The target is a protein-tyrosine-phosphatase from an unclassified member of the Cyanobacteriota.

Target sequence: MIKVLFVCTGNICRSPSAEGVFRHLVQESGLGDHIECASAGTDDYHEGHYPDNRAIAAAENRGYDITSITAQALKPEHFDEYDYLLAMAHNHFNILMRRTTDDNRHKIFLFMEFASDEDQIPGVPDPFYDKSRGFELALDMIEQGCRGLLEHIKVEELDMAASNA

Starting minibinder sequence: GTLSAEDKELARQWLNIALAADGYGEEEEEEIEARAARMSDEEYVAMLREYAERILRPRLRKSFEKLLRRLEREIARQ

All structures and outcomes here are computed predictions, with no measured affinities behind them.

The first design makes the binder replacements Q13H and R59N, and ranks far worse than the starting sequence. In the start, Q13 lies against target H90 and P122, while R59 rests on target E113 and F114 and hydrogen-bonds to H152. Asparagine may be too short to span that surface, but the variant cannot be placed reliably, so neither replacement can be singled out.

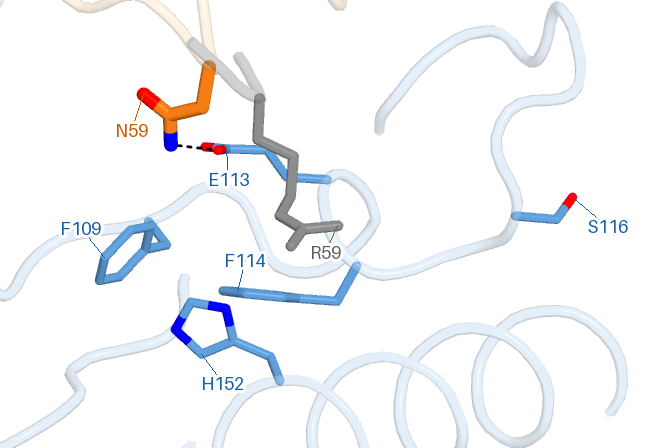
R59N beside target E113, F114 and H152, with the old side chain in gray, the new one in orange and target residues in blue. Dashes in these pictures mark polar contacts in a single prediction; only those that persist from model to model count as bonds in the text.

With E29D and K66L, predicted affinity falls sharply. Binder E29 hydrogen-bonds to target N94 and forms a salt bridge with R98, and K66 grazes target D117 and E118. Aspartate shortens the reach of the first, and leucine removes a positive charge beside an acidic loop. Either could matter, though no dependable pose emerges.

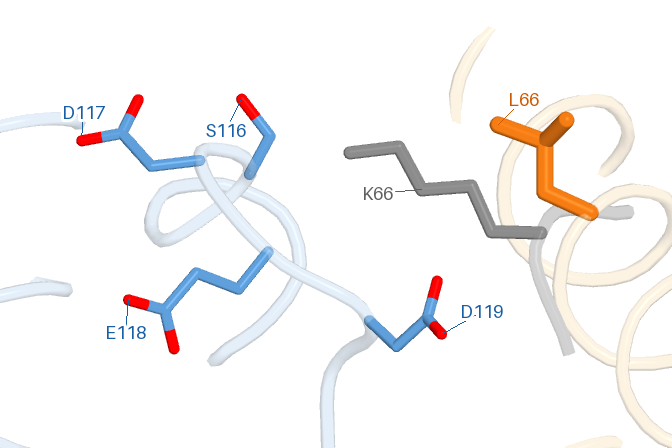
K66L, laid onto the earlier pose, near target D117, E118 and D119.

Combining S4T, N16Q and S63N gives a predicted gain. In helix 1, the longer Q16 hydrogen-bonds to target H90, which N16 only leaned against. N63 in helix 4 begins to brush target E113 and Q120, while position 4 stays off the interface. Binder E29 loses its hydrogen bond to target N94. The new contacts plausibly outweigh this, and the design becomes the parent sequence.

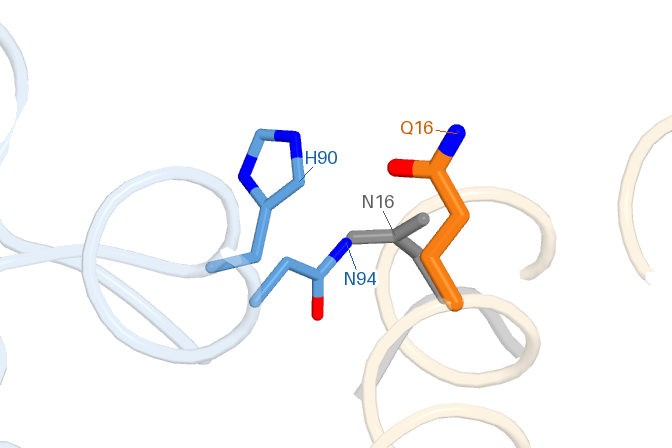
N16Q with target H90 and N94.

Predicted affinity rises again with G23R and L67F. Binder F67 lies against target Q120 as leucine did, but offers a broader face. Nearby, binder N63 and R70 gain hydrogen bonds to the backbone of target E113 and D119, respectively, while binder E26 and E29 let go of target R98. R23 puts a positive charge near target R105, which does not explain a gain; better seating of helix 4 seems likelier. Both replacements join the parent sequence.

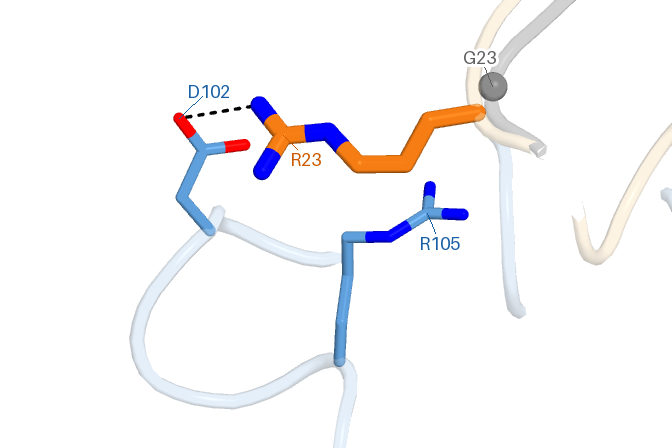
G23R near target D102 and R105.

L10E, Q13M and D22F together are predicted to be very harmful, and leave the binding mode uncertain. In the parent sequence, L10 meets target I121, Q13 meets target H90 and P122, and D22 only skims target R105. A charged glutamate would be a poor partner for the nonpolar I121, although the other replacements may contribute.

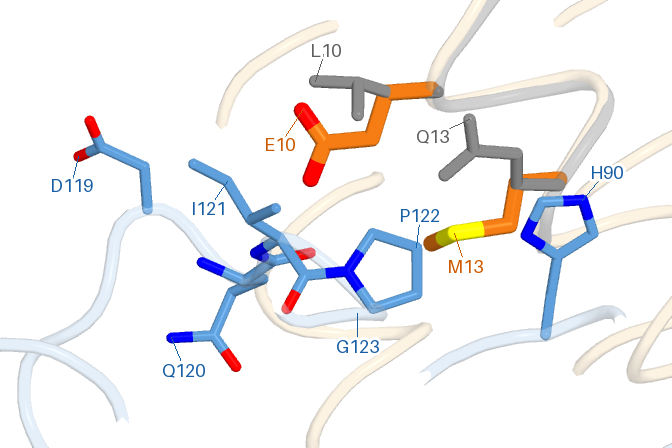
Q13M and L10E, laid onto the earlier pose, with target H90, I121 and P122.

The design carrying W14V and N63H ranks worse. Binder W14 covers target L110 and P122 and hydrogen-bonds to the Q120 backbone, whereas the small valine just reaches P122. H63 trades a hydrogen bond to the target E113 backbone for bonds to the M112 and I121 backbone, and binder F64 now meets target L110 and P122. These additions apparently cannot offset losing the indole contacts and the bond from binder R70 to target D119.

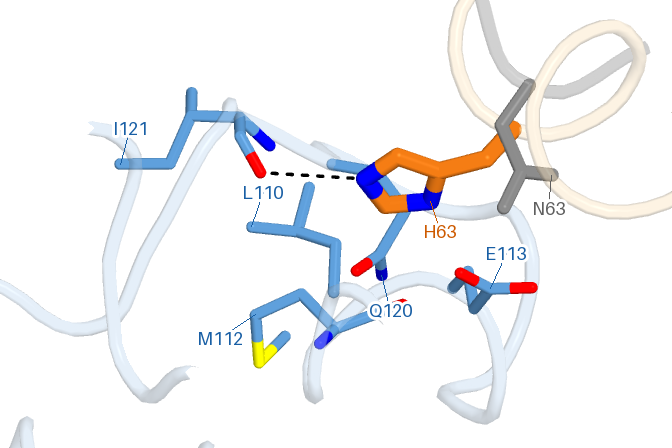
N63H among target M112, E113, Q120 and I121.

A large predicted loss follows Q13H, R23Q and R59H. R23Q removes a like charge beside target R105, but the other replacements alter binder residues that sit on target H90 and P122 (Q13) and on E113 and F114 (R59). With no reliable complex to inspect, the cause is unresolved. As in the first design, positions 13 and 59 change together.

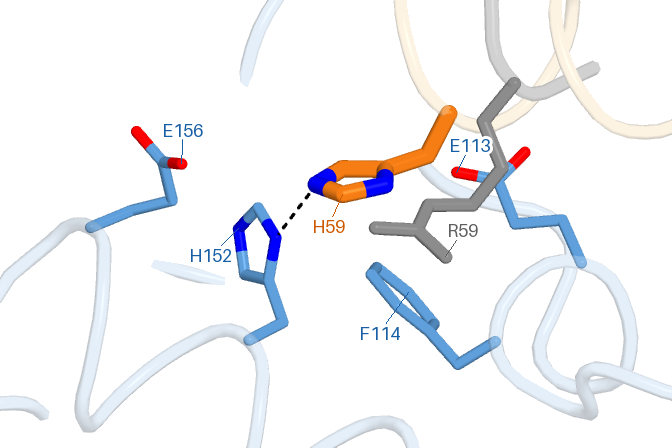
R59H with target E113, F114 and H152.

Introducing I17L and R57L lowers predicted affinity steeply, and the model settles on no convincing placement. Binder I17 fits among target H90, F93, L110 and P122, where even an isomer might fit differently. R57, in a binder loop, lies along target F109 and hydrogen-bonds to the I108 backbone, a bond that a leucine side chain cannot make.

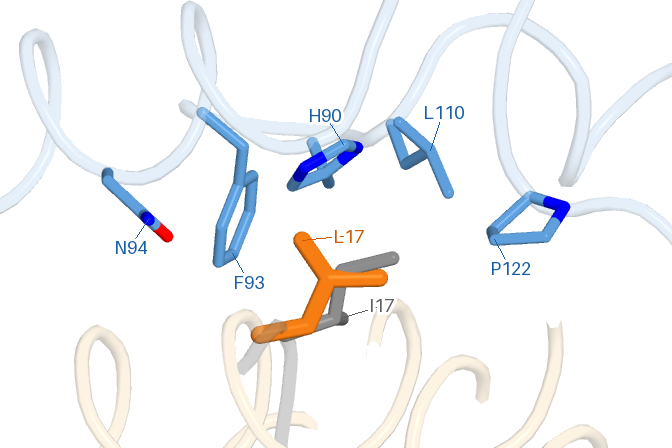
I17L among target H90, F93, L110 and P122.

L56D with N63A is predicted to be helpful. Position 56 has no lasting contact with the target in either form. A63 gives up the hydrogen bond to the target E113 backbone and nestles against E113 and Q120. Binder L60 gains contact with target E113, and K66 bonds to the target D117 backbone, while R57 leaves target F109 and nears R105. A small, helix-favoring alanine may let helix 4 sit more snugly. The pair is carried into the parent sequence.

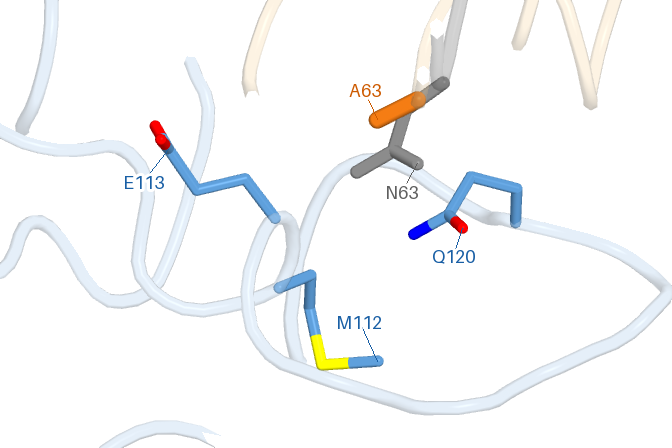
N63A with target M112, E113 and Q120.

Predicted affinity falls with R59K and K66N. K59 forms a salt bridge with target E118 and bonds to the E113 backbone, but lacks the arginine's contacts with F114 and H152. N66 hydrogen-bonds to target D119, giving up the lysine's hold on D117, E118 and Q120. Binder A63 and L10 also lose contacts. New polar bonds thus seem a poor exchange for the original fit.

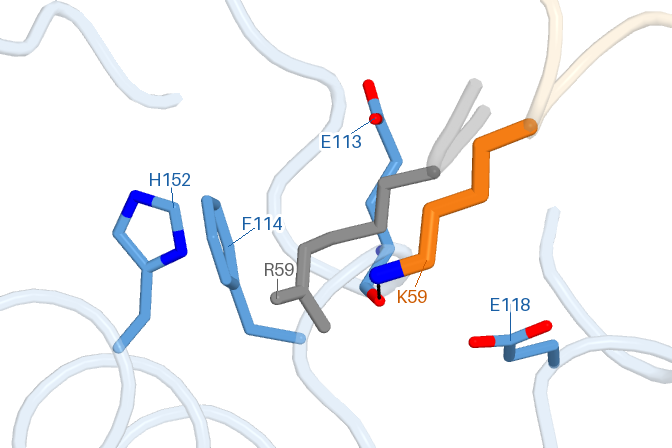
R59K with target E113, F114, E118 and H152.

The combination of L10I, A63S and F67L ranks worse. I10 only brushes target I121 and P122, S63 drifts from target E113 and Q120, and L67 keeps little of the phenylalanine's contact with Q120. Binder R59 gains a salt bridge to target E113 but loses H152, and K66 releases target D117 and E118. The pattern suggests a general loosening along helix 4.

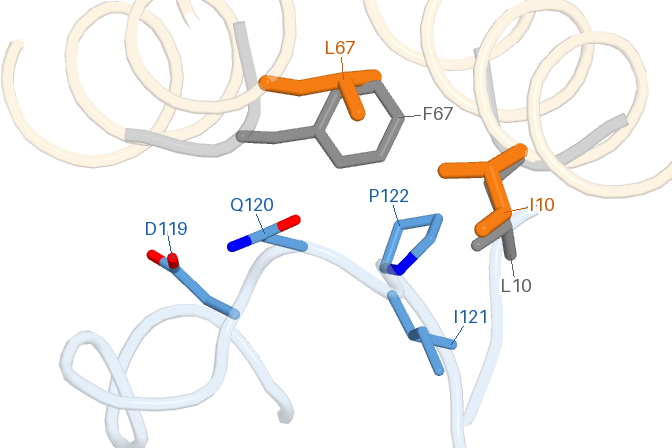
L10I and F67L near target Q120, I121 and P122.

R57N, L60H and A63S produce a large predicted loss. N57 no longer makes the arginine's hydrogen bonds to the backbone of target R105 and I108, probably for lack of length. H60 hydrogen-bonds to target E113 but sets a polar ring against F93 and L110, and S63 retains only target Q120. Helix 1 suffers too, as binder L10, A20 and A21 part from target I121, M97 and F93, respectively.

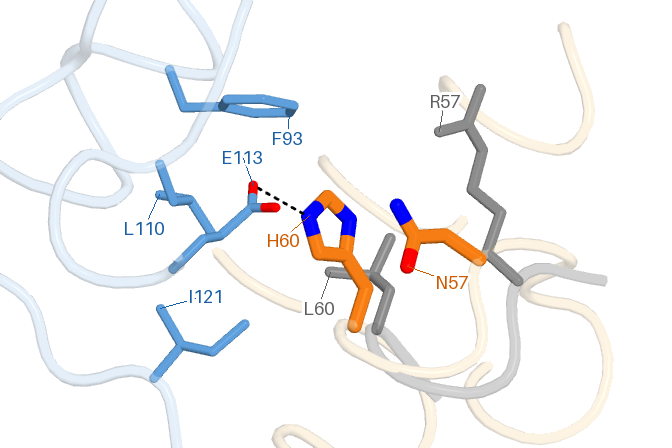
L60H and R57N, with the old binder laid onto the new pose, and target F93, L110 and E113.

K8R and L10I are predicted to be harmless, ranking about level with the parent sequence, which is retained. Position 8 does not engage the target. I10 keeps target P122 but not I121, and binder Q13 and F67 lose contact with target P122 and Q120, respectively. This tolerance suggests that the earlier loss involving L10I owes more to A63S or F67L.

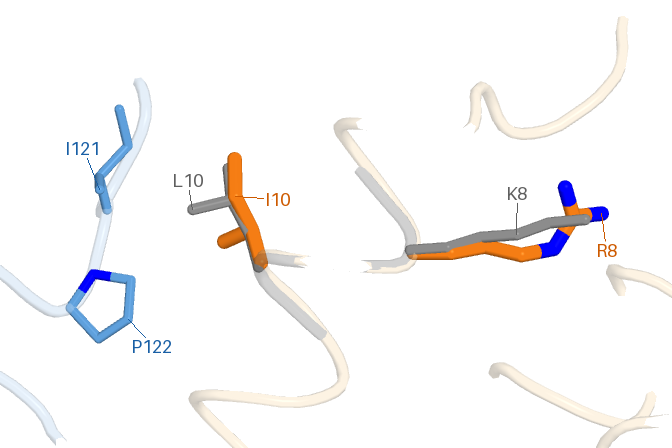
L10I and K8R, with target I121 and P122.

With Q16L and R73F, the design ranks far worse. Both original residues are peripheral in the parent sequence, Q16 skimming target H90 and N94, and R73 target E118. L16 retains only slight contact with N94, and F73 has no regular partner. These local changes hardly explain so large an effect. A clue may be that binder W14 loses target L110 and Q120, and L10 loses target I121.

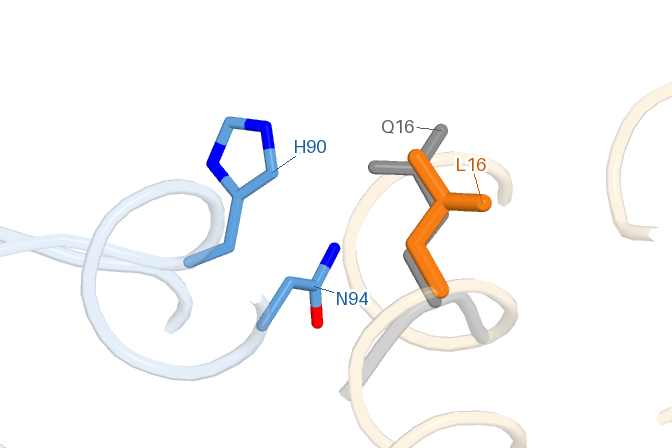
Q16L with target H90 and N94.

Q13E, A21P and R57P are predicted to be strongly harmful, with no trustworthy pose. Glutamate adds charge where binder Q13 meets target H90 and P122. Proline could distort helix 1 where A21 touches target F93 and bonds through its backbone to R105. At position 57, it cannot reproduce the arginine's bonds to target R105 and I108. Any of these could be responsible.

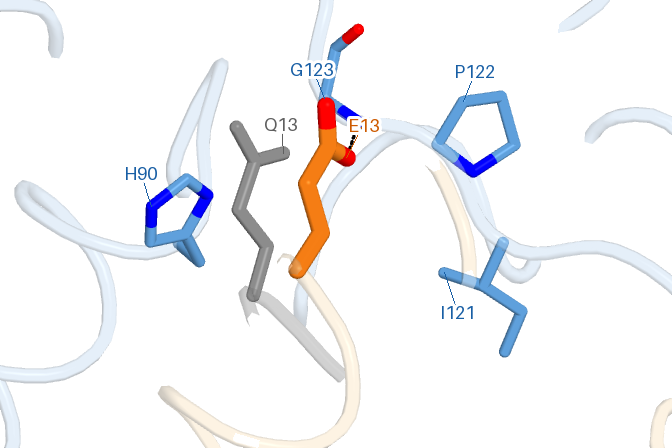
Q13E with target H90, I121 and P122.

Predicted affinity drops markedly with I17F and A63S, and the complex is poorly defined. A phenyl ring may crowd the site that binder I17 fills among target H90, F93 and L110. Serine makes the A63 contact with target E113 and Q120 more polar. A63S accompanies a loss each time it appears, but is never tested alone.

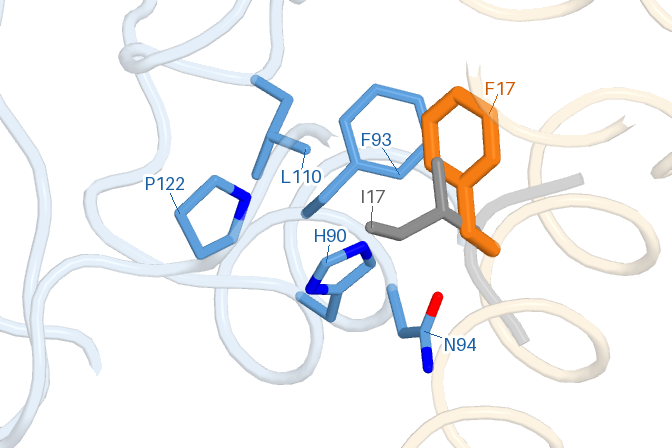
I17F among target H90, F93, L110 and P122.

The design with L10F, Q16R and F67L shows a large predicted loss. It enlarges the binder side chain facing target I121 and P122, brings a positive charge toward target H90 and N94, and shrinks the cover over target Q120. Crowding and lost contact are both plausible, but the pose is too uncertain to distinguish them.

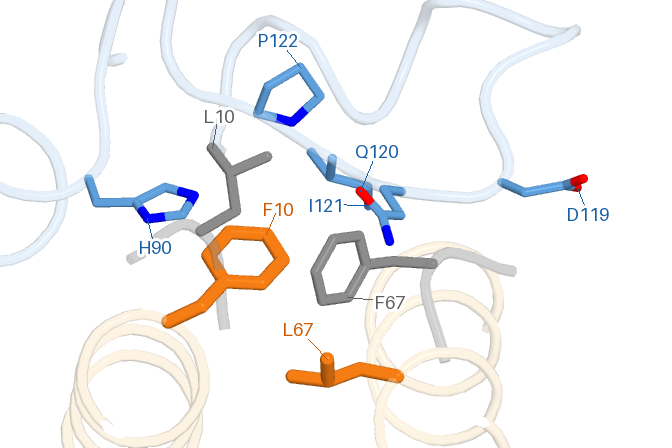
L10F and F67L with target Q120, I121 and P122.

The best design overall is the parent sequence obtained with L56D and N63A. Relative to the start it carries S4T, N16Q, G23R, L56D, S63A and L67F, and it ranks far better, with a confidently predicted interface.

Final sequence: GTLTAEDKELARQWLQIALAADRYGEEEEEEIEARAARMSDEEYVAMLREYAERIDRPRLRKAFEKFLRRLEREIARQ

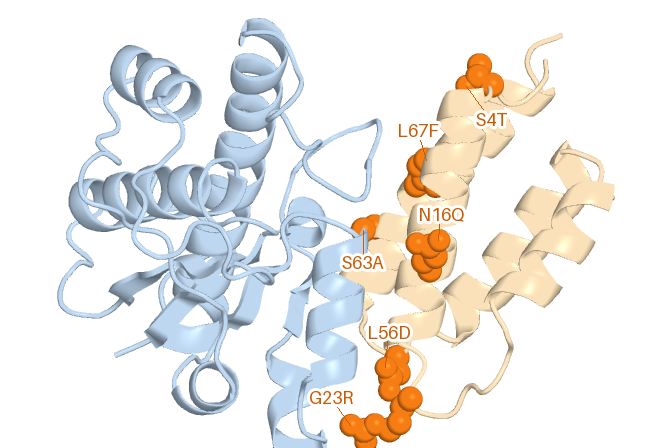
The final complex, with the target in pale blue, the binder in pale orange and side chains that differ from the start as orange spheres.

For this target, the predictions favor close nonpolar contact over F93, L110, I121 and P122, supplied by binder W14, I17 and L60, leucine or isoleucine at position 10, and alanines at 20 and 21. Binder glutamines at 13 and 16 suit the edge at target H90. Along the target's E113 to Q120 stretch, they favor a small alanine at binder position 63, an aromatic ring at 67, and long basic side chains at 66 and 70 that bond to the acidic loop. Binder R57 reaches the target backbone at R105 and I108, and R59 spans target E113, F114 and H152.

Because replacements always come in groups, these preferences remain inferences. The predictions argue against shrinking binder W14, reshaping I17, shortening R57, R59 or K66, or placing polar side chains at 10 and 60. They also disfavor trading a close fit for extra hydrogen bonds, which appear in several designs that rank worse.